The nanobody covered a patch of a Rhizobium DUF6894 domain-containing protein where strands, an acidic loop and the face of a helix came together, mixing hydrophobic side chains with carboxylates and exposed backbone. All structures and binding outcomes here came from computation, not experiment.

Target sequence: MPRYFFDLHRVDSELFDDEGTEFGKPDDAVIEAEVAILEFFVESFKMSKEFDLVGIRICDAAGVLVREVSSRDILANLISPEVISI

Starting nanobody, numbered sequentially rather than by an antibody scheme: DVQLVESGGGLVQPGGSLRLSCAYSGSASKVNAIDWYRQAPGKERELVAGISWNSRTNADSTNYADSVKGRFTISRDSAKNTVYLQMNSLKPEDTAVYYCNAHKYSLSSIEDYWGQGTQVTVSS

Co-folded model of the target and the binder:
């Protein structure tokens, strides 16, 4: 199975995924990154810490960017009810 | 687990220099970021400098607090599993206990490991 690498983009730093994780398809890796963002957010809240994760960059083994997942987009879509606009 | 040993602290006059060392061991293959923090009496612990490395590209990324830019340099010796903080042009306000903080990152999980701290005192 393909291996994907989940690099963290934080406000003041980067944290790189050296191990990687295997997924059958890219959409499964994207779901995992979305879940990871939520887990980091909950942990920040539980610890009364500033949430500083801007997003996660998903790269393949060749170093090619597959997808970039934004913390803002995920939190806006999953935590707040959407207001229906007319 | 990751074990951290700090060294290099001491008493120094203003304008002097010190080099702190942070040796990491144990599950060191998963450590790819080291930060230096400091805490003066009665103050919150603050980030001083950080270094992260990308083993896939062999690139290091560094960051510094504004108060130490141009005076402090963080560097790494991967053969020795050691990160250094070179502190030049030291000022009395640099007096603090300096802590090494290692990050072990694996998908959605970040584990933090802390050293015991080393005292730096800048005084006449």
């Amino acid at each position: 199975m393909p291996r994907y690498f989940f690099d963290l983009h934080r406000v003041d730093s980067e944290l790189f995924d050296d191990e990687g994780t295997e997924f059958g398809k890219p959409d499964d890796a994207v779901i995992e990154a979305e879940v990871a963002i939520l887990e980091f957010f909950v942990e920040s809240f539980k610890m009364s810490k500033e949430f500083d994760l801007v997003g996660i960059r998903i790269c393949d083994a060749a170093g090619v960017l597959v997808r970039e997942v934004s913390s803002r987009d995920i939190l806006a879509n999953l935590i707040s009810p959407e207001v229906i606009s007319i | 687990d990751v074990q951290l040993v700090e060294s290099g602290g001491g008493l120094v006059q203003p304008g002097g220099s010190l080099r702190l060392s942070c040796a990491y061991s144990g599950s060191a293959s998963k450590v790819n970021a080291i930060d230096w923090y400091r805490q003066a009496p009665g103050k919150e612990r603050e980030l001083v400098a950080g270094i992260s490395w990308n083993s896939r590209t062999n690139a290091d990324s560094t960051n510094y607090a504004d108060s130490v830019k141009g005076r402090f340099t963080i560097s790494r010796d991967s053969a020795k599993n050691t990160v250094y903080l070179q502190m030049n042009s030291l000022k009395p306000e640099d007096t603090a206990v300096y802590y090494c903080n290692a990050h072990k990152y694996s998908l959605s999980s970040i584990e933090d490991y802390w050293g015991q701290g080393t005292q730096v005192t800048v005084s006449s």

The binder's CDR1 and CDR2 gathered around target F16 and its neighbours. In CDR3, Y105 hydrogen-bonded to the backbone of target F6 and lay against L8, L15, F16 and D17, while I110 met target L8, L15 and F40. Each candidate was compared with the reference, the best design up to that point.

The K30F+N32E variant was predicted to bind much less tightly than the reference, and had no reliable pose. In CDR1, K30 had made no lasting contact, whereas N32 had hydrogen-bonded to the backbone of target F16. A glutamate there may have lost that bond and repelled the acidic loop, although the two swaps could not be separated.

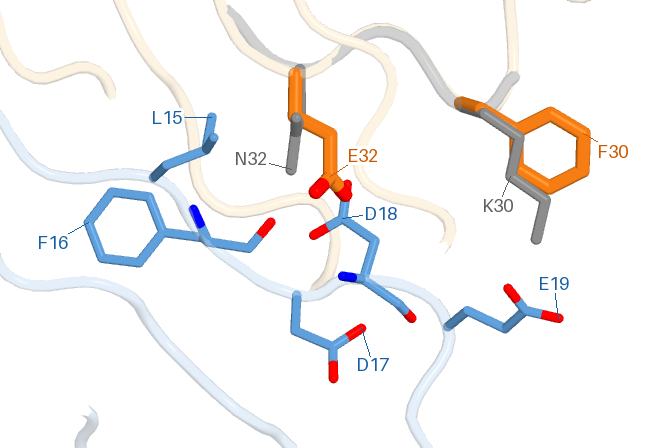
K30F+N32E overlaid on the reference pose near target F16 and D18, with old side chains gray, new ones orange and target residues blue. Each close-up shows one of several predicted models, with close polar atoms joined by dashes; the discussion ignores those that don't recur across predictions.

Relative to the reference, A33V made the predicted interaction far weaker. This CDR1 alanine had only grazed target L15, yet valine left no dependable pose. So slight a contact explained little; perhaps there was no room for a branched side chain.

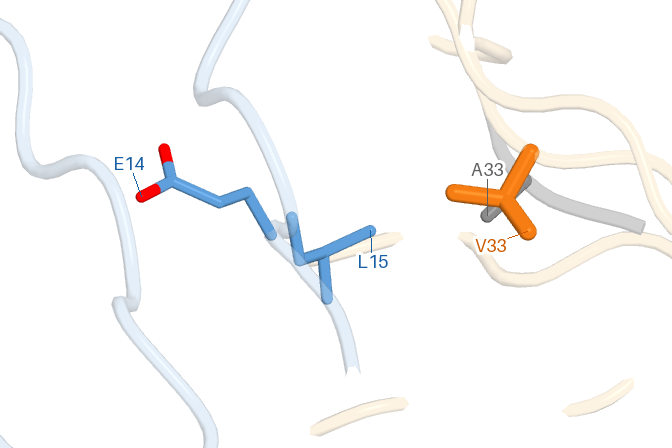
A33V beside target E14 and L15.

Following N54L+S108M, the nanobody was expected to bind far more weakly. N54 in CDR2 had rested on target F16, and S108 in CDR3 had touched A36 and hydrogen-bonded to E39. Both swaps traded a polar side chain for a hydrophobic one, and either could have caused the uncertain docking that followed.

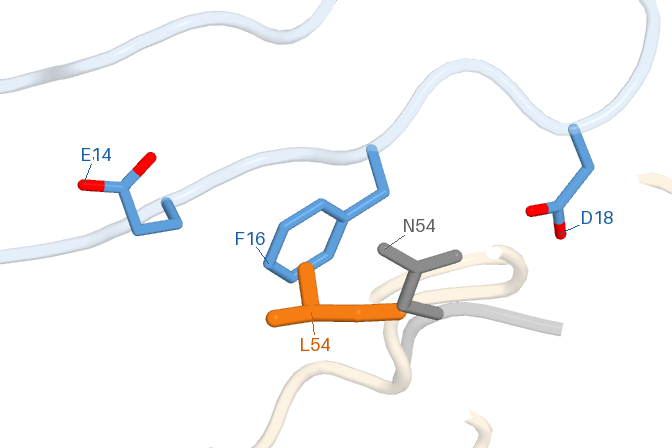
N54L overlaid on the reference pose near target E14, F16 and D18.

As a variant of the reference, R56Y was a weaker predicted binder. In CDR2, R56 had lain against target F5, formed a salt bridge with D7 and hydrogen-bonded to the backbone of D17. Tyrosine could not supply the positive charge, which may explain why no clear pose emerged.

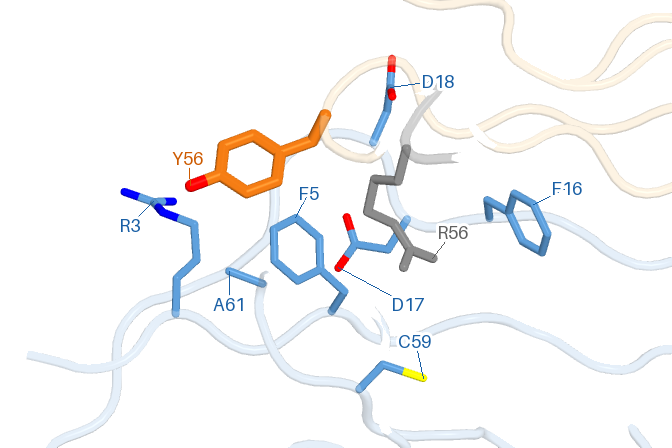
R56Y among target F5, F16, D17 and D18.

The W53F+D112E variant was computed to bind much more tightly and became the reference. The smaller ring at CDR2 position 53 brushed target F16, as tryptophan had, and now also D18. Neither acid at CDR3 position 112 held a steady contact. These contacts did not account for the gain, and neither swap could be credited alone.

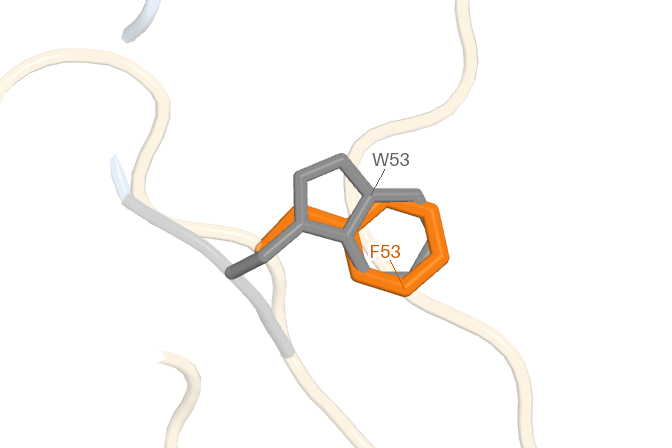
W53F, with no target residue near enough to be drawn.

Against this new reference, N32H+S106G made the modelled interaction much weaker, with no settled pose. N32 had been hydrogen-bonding to target D18 as well as the F16 backbone, and S106 in CDR3 to E19. Histidine changed the geometry of one polar group and glycine removed the other, so the hold on the acidic loop may have loosened at two points.

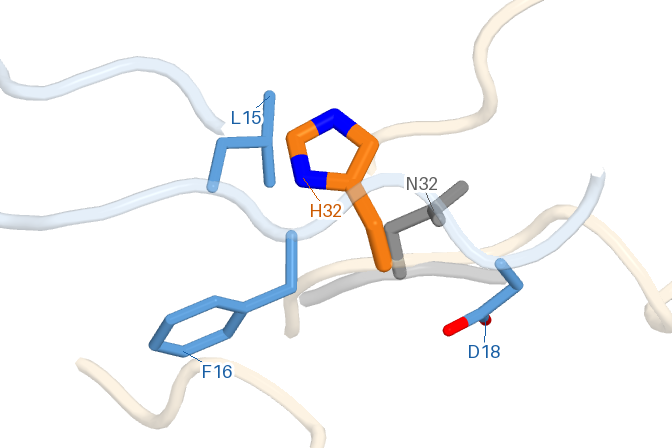
N32H overlaid on the reference pose beside target L15, F16 and D18.

After N32Y+S55D, predicted binding fell sharply and the pose became uncertain. Both original residues had hydrogen-bonded to target D18. Tyrosine may have been too bulky to replace N32, and aspartate at CDR2 position 55 would have set one negative charge against another.

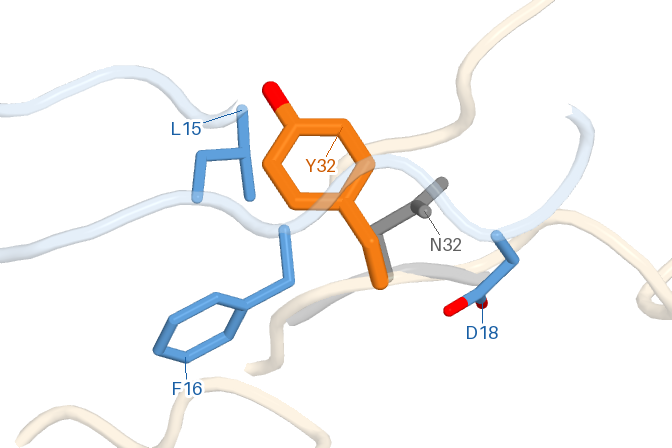
N32Y overlaid on the reference pose beside target L15, F16 and D18.

The candidate N54M+H103E was a much weaker binder in the prediction and could not be placed with confidence. N54 had sat on target F16, while H103 in CDR3 had only skimmed R10. Glutamate might have paired with that arginine, but any benefit could have been hidden by the accompanying swap.

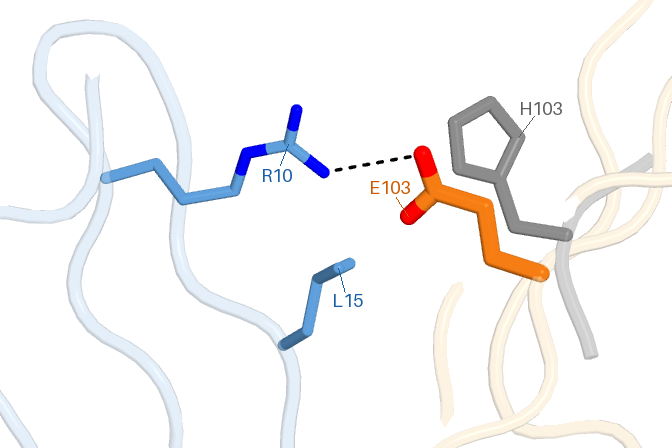
H103E near target R10 and L15.

The S55K+S108L variant was predicted to bind more tightly, and both swaps entered the reference. Where S55 had hydrogen-bonded to target D18, lysine lay against it and formed a salt bridge. L108 gave up serine's bond to target E39, kept A36 and took over the contacts with F6 and E32 from binder L107. Charge pairing and fuller packing against the helix were both plausible contributors.

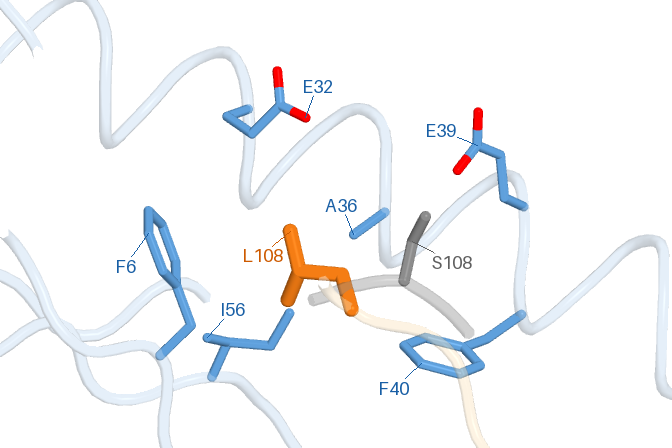
S108L among target F6, E32, A36, E39 and F40.

Relative to the reference, S106R made the computed interaction neither clearly stronger nor weaker, and serine was kept. Its hydrogen bond to target E19 gave way to packing and a salt bridge with the same residue. The cost of desolvating and ordering a long charged side chain may have cancelled the added attraction.

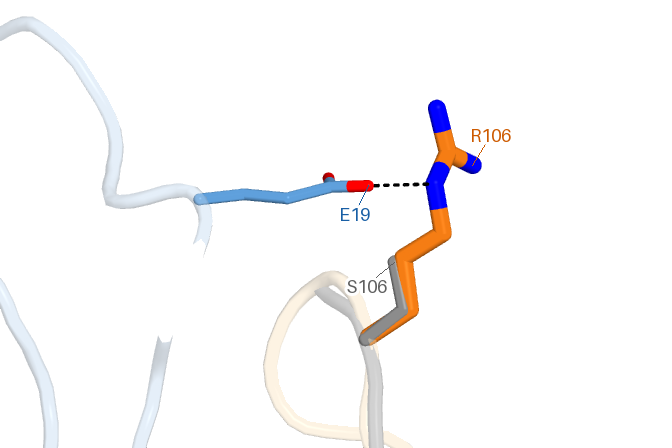
S106R beside target E19.

Following S52T+S106G, the nanobody was expected to bind much more weakly, with no trustworthy pose. S52 in CDR2 had hydrogen-bonded to the backbone of target E14 while touching F16. Threonine kept the hydroxyl but added a methyl group that may have crowded the site. Glycine again removed the link to target E19, so the cause remained ambiguous.

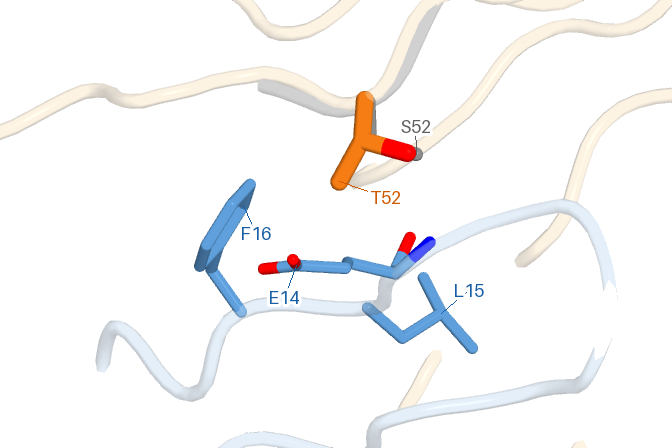
S52T overlaid on the reference pose near target E14, L15 and F16.

As a variant of the reference, R56S was a far weaker predicted binder and lacked a defined pose. Serine was presumably too short to span target F5, D7 and D17. Like tyrosine, it also had no charge to offer D7.

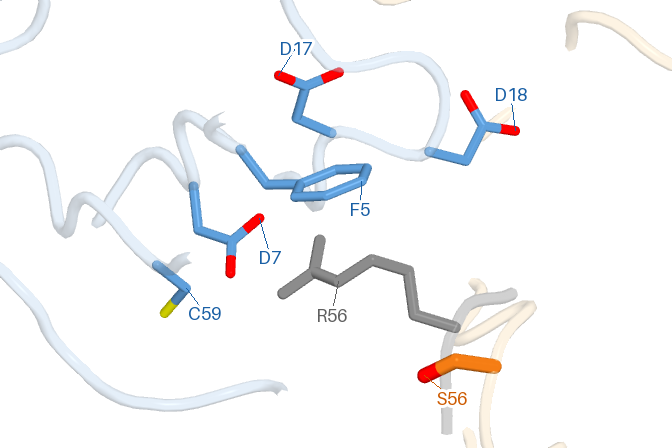
R56S overlaid on the reference pose near target F5, D7 and D17.

The H103L variant was modelled as binding more tightly and became the reference. Histidine had by now come to rest against target L15, and leucine kept that contact, probably as a better hydrophobic match. Binder E112 also gained a salt bridge with target K49, so part of the benefit may have been indirect.

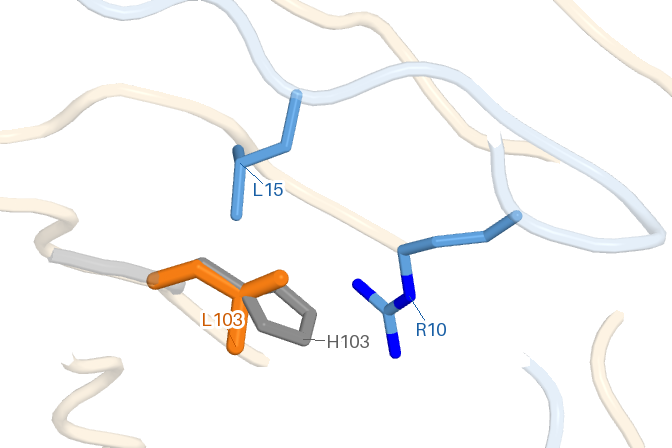
H103L near target R10 and L15.

Compared with that reference, A33N+S52L made the predicted interaction far weaker and left the docking unresolved. Leucine could not reproduce the bond from S52 to the target E14 backbone, and asparagine enlarged the residue beside target L15. As with the earlier swaps at these positions, crowding was a possible cause.

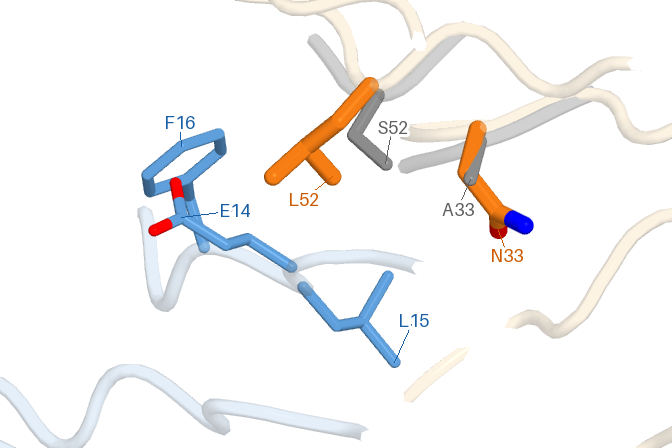
A33N+S52L overlaid on the reference pose near target E14, L15 and F16.

With R56Y applied to the current reference, the nanobody was expected to bind far more weakly. Arginine had still been engaging target F5, D7 and D17, and tyrosine again gave no clear pose. The gains elsewhere apparently could not replace those contacts.

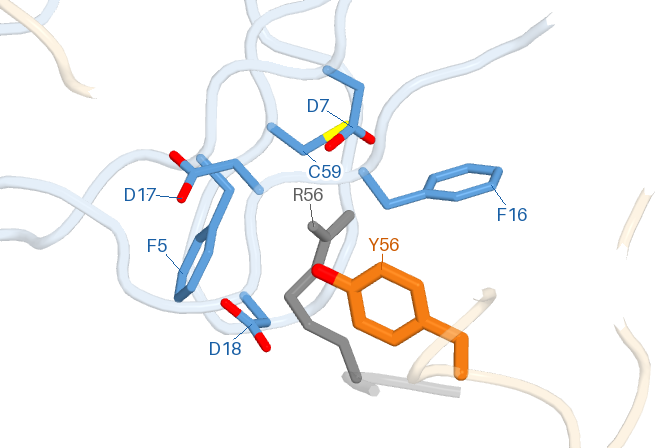
R56Y among target F5, D7, D17 and D18.

On its own, N54L was a much weaker predicted binder, without a reliable pose. Leucine might have seemed a natural partner for target F16, but asparagine's shape or its polar amide may have mattered to the CDR2 loop. This swap alone could have accounted for the earlier loss with N54L+S108M.

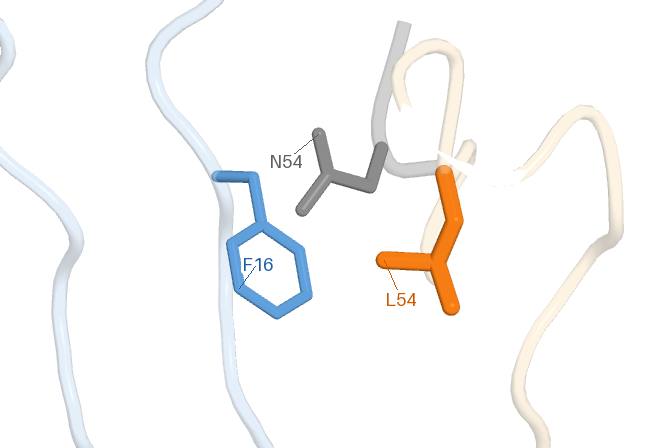
N54L beside target F16.

The R56S variant of the current reference was computed to bind much less tightly. Removing the side chain that joined target F5, D7 and D17 once more left the pose uncertain, consistent with arginine serving as an anchor.

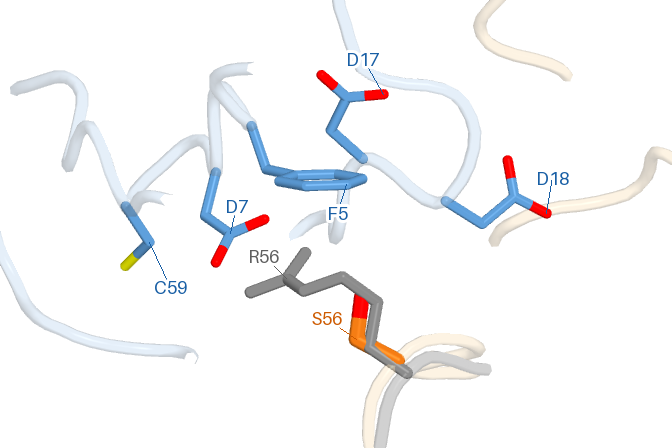
R56S overlaid on the reference pose near target F5, D7 and D17.

The best design overall therefore carried W53F+S55K+H103L+S108L+D112E. It had a confidently modelled interface and was predicted to bind far more strongly than the starting nanobody.

Final sequence: DVQLVESGGGLVQPGGSLRLSCAYSGSASKVNAIDWYRQAPGKERELVAGISFNKRTNADSTNYADSVKGRFTISRDSAKNTVYLQMNSLKPEDTAVYYCNALKYSLLSIEEYWGQGTQVTVSS

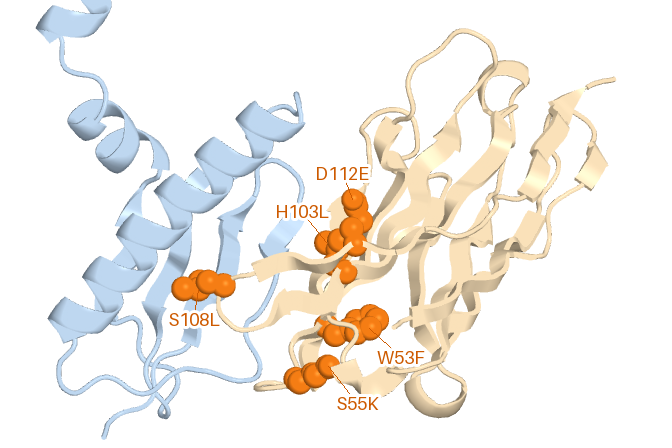
The final complex, with the target pale blue, the binder pale orange and side chains that differ from the start shown as orange spheres.

For this target, the predictions favored positive charge in CDR2 and hydrophobic packing from CDR3. Binder R56 was the best-supported anchor, pairing with target D7, while K55 paired with D18. L103 covered target L15, and L108 met F6, E32 and A36. Y105 and I110 completed the hydrophobic contact around target L8 and L15, although neither was varied. F53 and E112 were favored as a pair, with E112 eventually reaching target K49.

Around target F16, the predictions favored compact residues: N32 and S52 for backbone hydrogen bonds, N54 against the ring and A33 beside L15. At binder position 106, either serine or arginine served target E19. The changes to avoid were replacing R56, enlarging A33 and putting leucine at position 54. Larger residues at 32 or 52, aspartate at 55, glutamate at 103 and glycine at 106 also looked unfavorable, though each was tried only alongside another swap.